# Side-chain changes in a minibinder against a Mycobacteriales methyltransferase

The target is an S-adenosyl-L-methionine-dependent methyltransferase from Mycobacteriales, possibly represented here by a single domain.

Target sequence: MLVGVTTWNLDQHDGTLTLLTGVTGRAARMGHRLTIAMDSWRISVTGDGDTPTSARLIVDVDSLRVLSGTGGLTPLTGPEKTLIRGNALKTLSAKRFPTIEFDAQTITATDTGYRLAGPLTLHGVTRDIEVPVEVTDGRLSARATVSHKDFGIRPYSMAMGSMKVADEVVIEFSAALPAH

Starting sequence of the 94-residue minibinder: NNPEEKEIKRLIAKVIKEIIELEKIKDDDDFEKYLEKTLELIFYSMEYAAKSKLPKKKRKALRRPLQALLLIHDRIYNERKREIRRRNGLPPDD

The site spans three parts of the target: a methionine-rich loop from R154 to M163, a loop and helix bearing R26, A27, R29 and M30, and a loop from L73 to T77 that leads into helical E80 and L83. The binder faces them with helices 2 and 3.

All structures here are computer models, and effects on binding are predicted by scoring them, not measured. Each step makes one change to the incumbent, the best design so far, and is carried forward only if it ranks better.

## Helix 2 beside target M160 and M30

Step 1, E36->D in binder helix 2, ranks worse than the starting design. The glutamate only grazes target M160, yet the aspartate variant cannot be placed reliably on the target. So slight a contact does not explain the result.

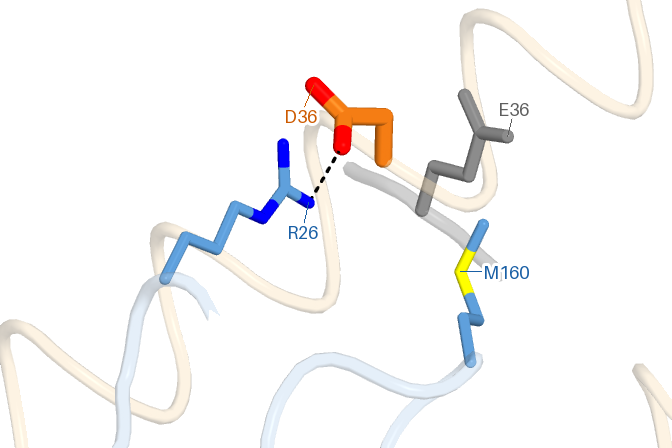
Binder change E36->D near target R26 and M160, with the old side chain in gray, the new one in orange and target residues in blue. In every panel, a dashed line is a polar contact in that particular model; the text follows the consensus of the predictions, so the two can differ.

In step 2, F43->V, predicted affinity falls sharply. The phenylalanine rests against target A27, M30 and S162, bridging two parts of the site, whereas valine leaves the binding mode uncertain. A short, branched side chain probably cannot span that gap.

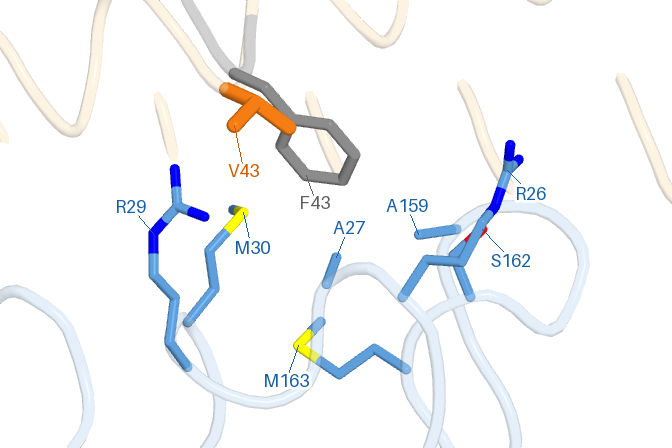
Binder change F43->V with target R26, A27, R29, M30, A159, S162 and M163.

Step 3 makes L39->K, a large predicted loss. Leucine lies against target A159 and M160, and the lysine variant yields no dependable model of the complex. The cost of burying a charge against these nonpolar residues is a plausible cause.

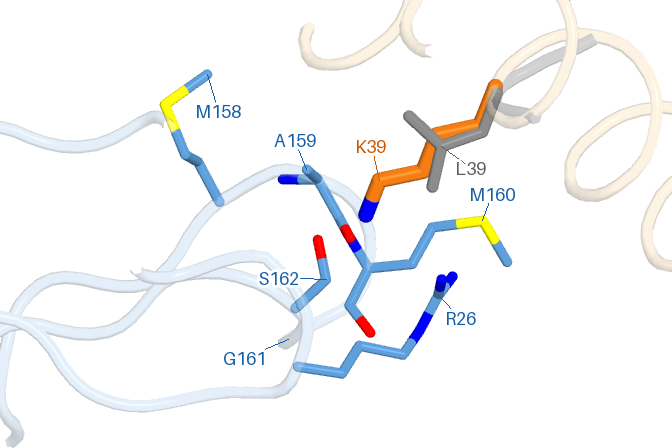
Binder change L39->K near target R26 and M158 to S162, with the variant overlaid on the earlier design's pose.

L35->E, in step 4, is inferior by the score. The leucine contacts target M160, while the glutamate variant has no well-defined placement. A carboxylate is probably a poor neighbor for the nonpolar methionine side chain.

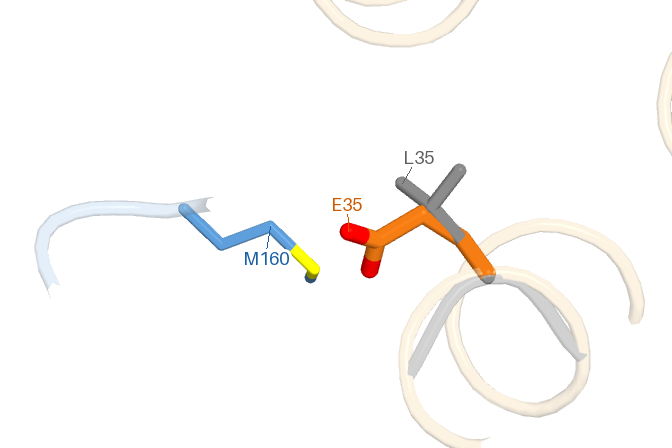
Binder change L35->E beside target M160, with the variant overlaid on the earlier design's pose.

## Helix 3 at target T74 and P75

Step 5, K60->Y in binder helix 3, ranks better and becomes the incumbent. Lysine has no consistent partner on the target, but tyrosine settles against target T74 and P75, and binder F43 also gains target M163. Aromatic rings often stack well on proline, which may account for the predicted gain.

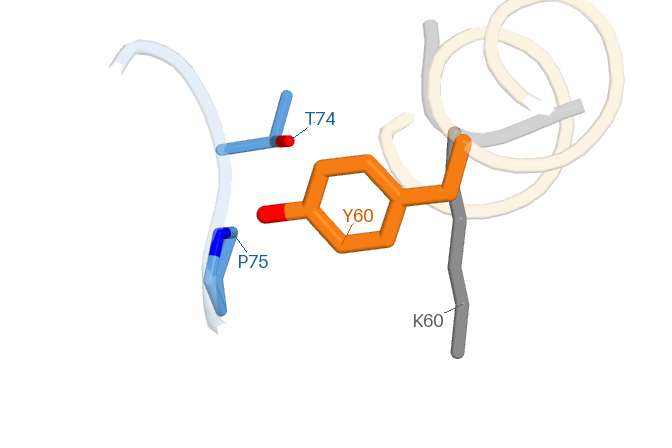
Binder change K60->Y with target T74 and P75.

## Both helices around the methionine-rich loop

With L39->F in step 6, predicted affinity falls steeply. Leucine's fit against target A159 and M160 gives way to an uncertain complex. Since lysine and phenylalanine both fare badly, the position appears to need leucine's size and shape as well as its nonpolar character.

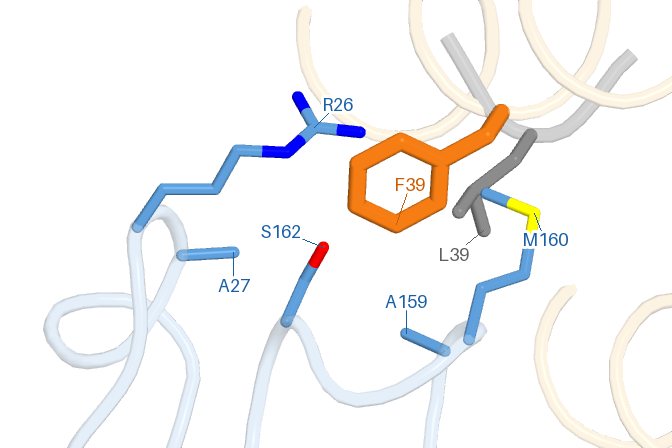
Binder change L39->F with target R26, A27, A159, M160 and S162.

Step 7, D74->S in helix 3, ranks far worse. The aspartate leans on target M158 and hydrogen-bonds to the backbone of target A159; the serine variant cannot be positioned with confidence. Serine is shorter and uncharged, so it may be unable to hold the loop backbone in the same way.

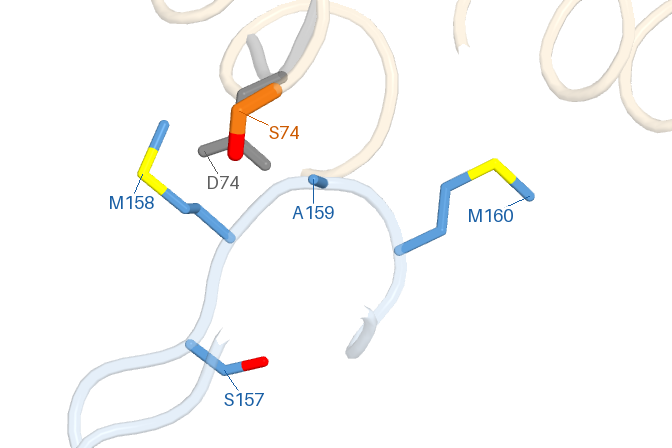
Binder change D74->S with target S157, M158, A159 and M160.

The change in step 8 is F43->T, which is far inferior by the score. In the incumbent the ring touches target A27, M30 and M163, and with threonine no reliable arrangement emerges. Threonine and valine differ in polarity but share a small, branched shape, suggesting that the missing bulk matters most.

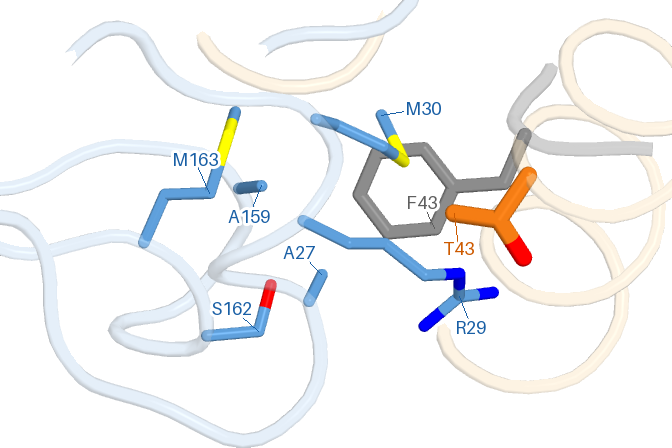
Binder change F43->T with target A27, R29, M30, A159, S162 and M163.

Step 9, L35->A, brings a large predicted gain and joins Y60 in the incumbent. Alanine touches target M160 just as leucine does, so the contacts alone do not explain the difference. One possibility is that a methyl group gives the methionine more room while keeping its surroundings nonpolar, as glutamate would not.

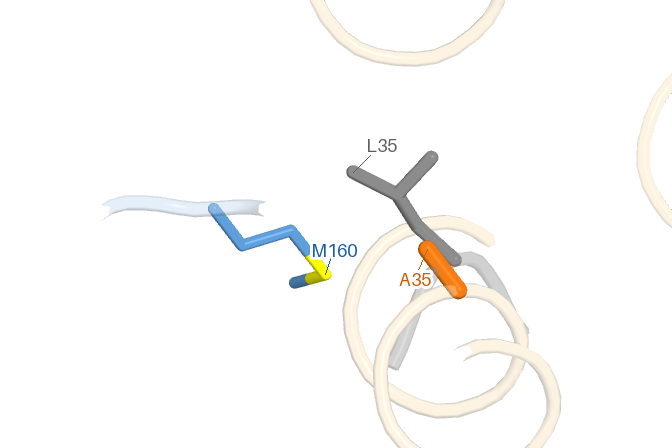
Binder change L35->A beside target M160.

## Helix 2 at target L73

M46->N ranks worse in step 10. Methionine only brushes target L73, and asparagine contacts it more fully, but the neighbors shift. Binder A50 loses target L73, binder F43 loses target M163, and binder R63 trades its hydrogen bond to target T74 for contact with L73 and a bond to its backbone. A polar amide against leucine seems poor compensation.

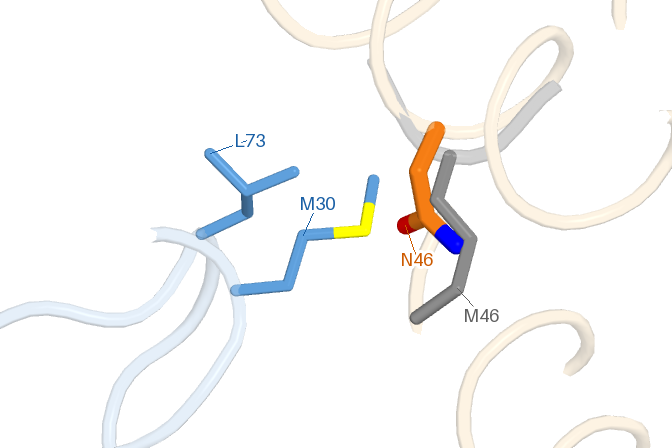
Binder change M46->N with target M30 and L73.

## Helix 3 beside target M160

Step 11 introduces Y77->R, and predicted affinity falls a long way. The tyrosine lies against target M160, whereas the arginine variant has no trustworthy placement. Methionine associates favorably with aromatic faces, which a flexible, charged side chain probably replaces poorly.

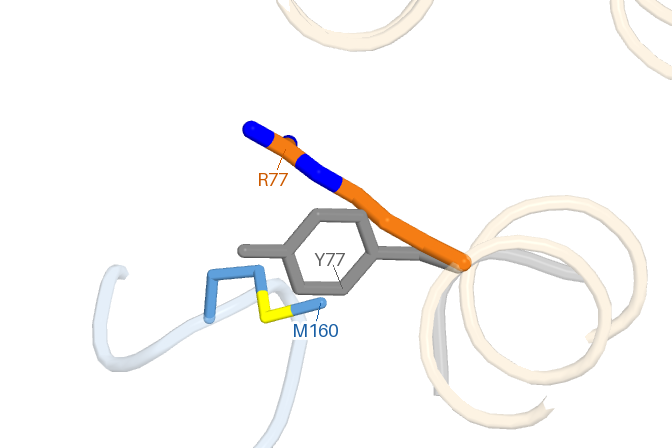
Binder change Y77->R beside target M160.

In step 12, H73->I gives a large predicted loss. Histidine sits against target M160, which isoleucine scarcely reaches. Binder D74 gains a hydrogen bond to the M160 backbone, but binder R63 loses its hydrogen bond to target T74 and its salt bridge to target E80. The flat ring may matter more here than added hydrophobicity.

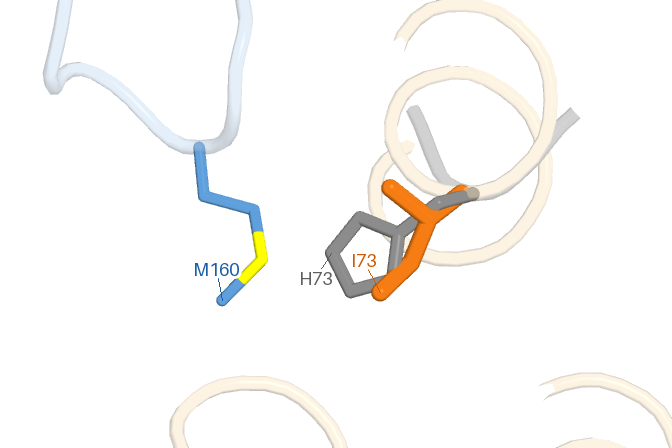
Binder change H73->I beside target M160.

## The surface from target R29 to T74

Step 13, E47->Y in helix 2, is inferior by the score. Glutamate forms a salt bridge with target R29, while tyrosine spreads across target R29, M30 and L73. The charge pair appears to be worth more than this broader contact.

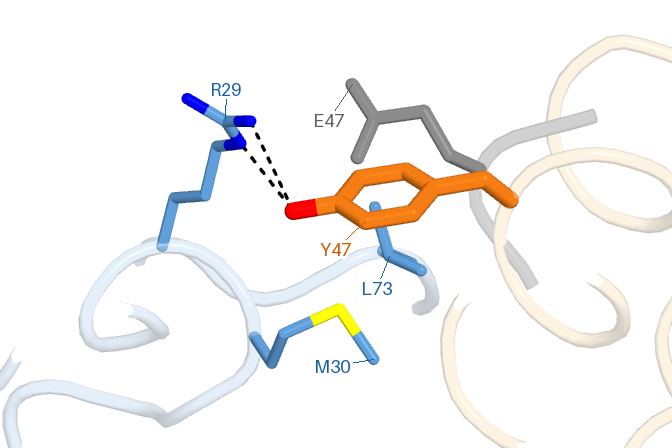
Binder change E47->Y with target R29, M30 and L73.

With R63->I in step 14, predicted affinity rises, and this helix 3 change is carried forward with A35 and Y60. Arginine touches and hydrogen-bonds to target T74 and pairs with target E80; isoleucine instead rests on target L73 and T74. Binder M46 now engages target M30 and L73, and binder R64 supplies a hydrogen bond to T74, although binder F43 loses target M163. The benefit plausibly comes from better nonpolar packing around L73 while a neighbor takes over the polar role.

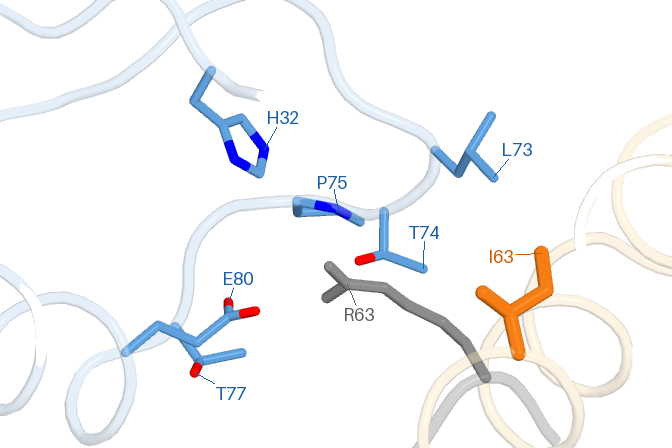
Binder change R63->I with target H32, L73, T74, P75, T77 and E80.

## Helix 2 from target M160 to M30

Step 15, A35->Y, ranks worse. Tyrosine keeps the contact with target M160, but binder L39 and H73 both lose theirs, and binder L71 moves from target L83 to M158. The large ring may crowd M160 away from its other partners, consistent with alanine outranking leucine here.

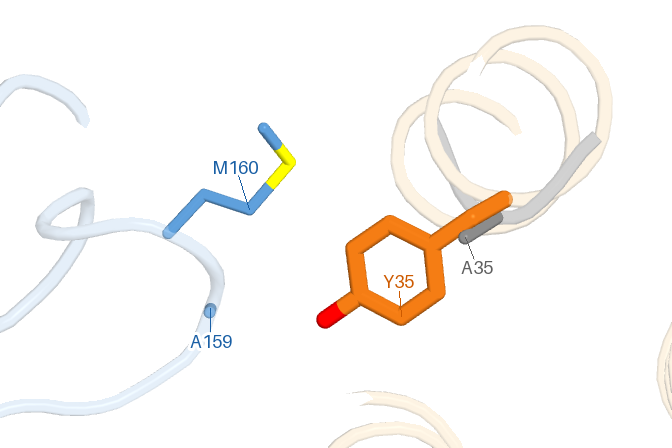
Binder change A35->Y with target A159 and M160.

M46->W produces a predicted loss in step 16. Both side chains contact target M30 and L73. With tryptophan, binder F43 regains target M163, but binder I63 loses target L73 and binder R64 loses both its packing and its hydrogen bond with target T74. Taken with the asparagine result, this suggests a space suited to a flexible, nonpolar residue of moderate size.

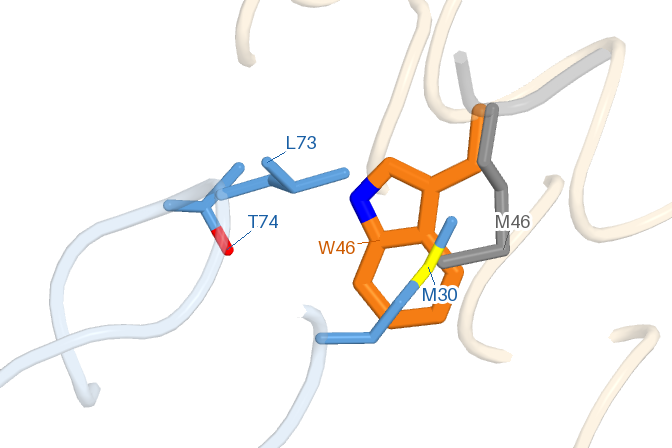
Binder change M46->W with target M30, L73 and T74.

## Helix 3 and the binder's tail

Step 17, I63->Y, leaves predicted affinity about level, so isoleucine stays. Either residue covers target L73 and T74. With tyrosine, binder Q67 gains a hydrogen bond to target E80, while binder M46 parts from L73 and binder R64 from T74. These shifts may roughly cancel.

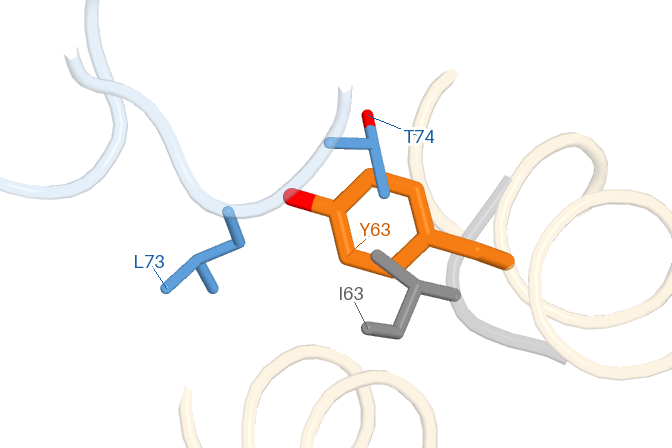
Binder change I63->Y with target L73 and T74.

In step 18, D94->Q at the binder's C terminus ranks about the same and is not retained. Aspartate hydrogen-bonds to target R154 through its backbone, whereas glutamine makes only glancing contact. Binder D93 forms a new salt bridge with R154, which may make up the difference.

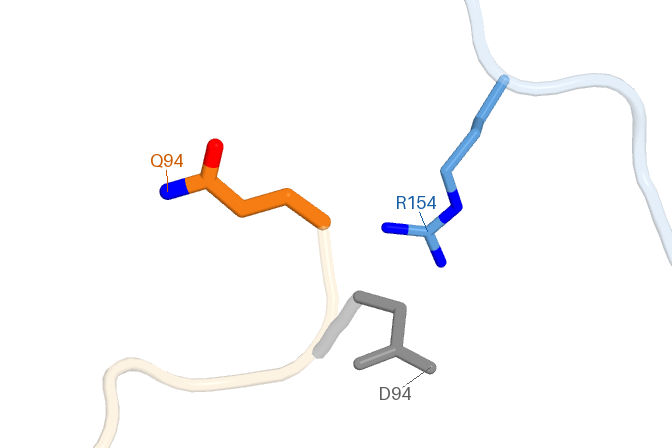
Binder change D94->Q beside target R154, with the old binder overlaid on the new pose.

## The whole interface

The best design of the series is the incumbent from step 14, carrying L35->A, K60->Y and R63->I. It ranks far better than the start, and its interface is predicted with confidence.

Final sequence: NNPEEKEIKRLIAKVIKEIIELEKIKDDDDFEKYAEKTLELIFYSMEYAAKSKLPKKKRYALIRPLQALLLIHDRIYNERKREIRRRNGLPPDD

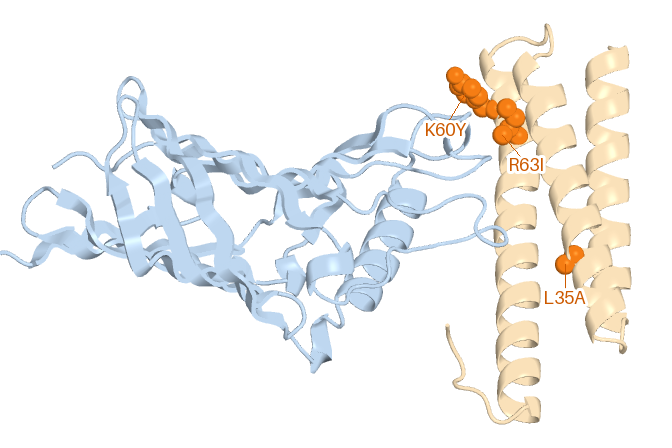
The whole final complex, with the target in pale blue, the binder in pale orange and the side chains that differ from the start as orange spheres.

At the methionine-rich loop, the predictions favor a binder that surrounds target M160 with a small nonpolar residue at 35, leucine at 39, and the rings of H73 and Y77. Binder L70 and D74 lie against target M158, with the aspartate also holding the backbone of target A159. Nearby, they favor phenylalanine at binder position 43, linking this loop to target A27 and M30, and glutamate at 47 opposite target R29. Binder E40 similarly pairs with target R26, though no step tests it.

Along target L73 to P75, the predictions favor tyrosine at binder position 60, isoleucine or tyrosine at 63, and methionine at 46, with binder R64 and Q67 providing hydrogen bonds to target T74. Position 94 appears more tolerant.

The binder changes to avoid, by these predictions, are new charges at 35, 39 or 77, large rings at 35, 39 or 46, shorter side chains at 36, 43 or 74, asparagine at 46, and loss of the ring at 73 or the acid at 47.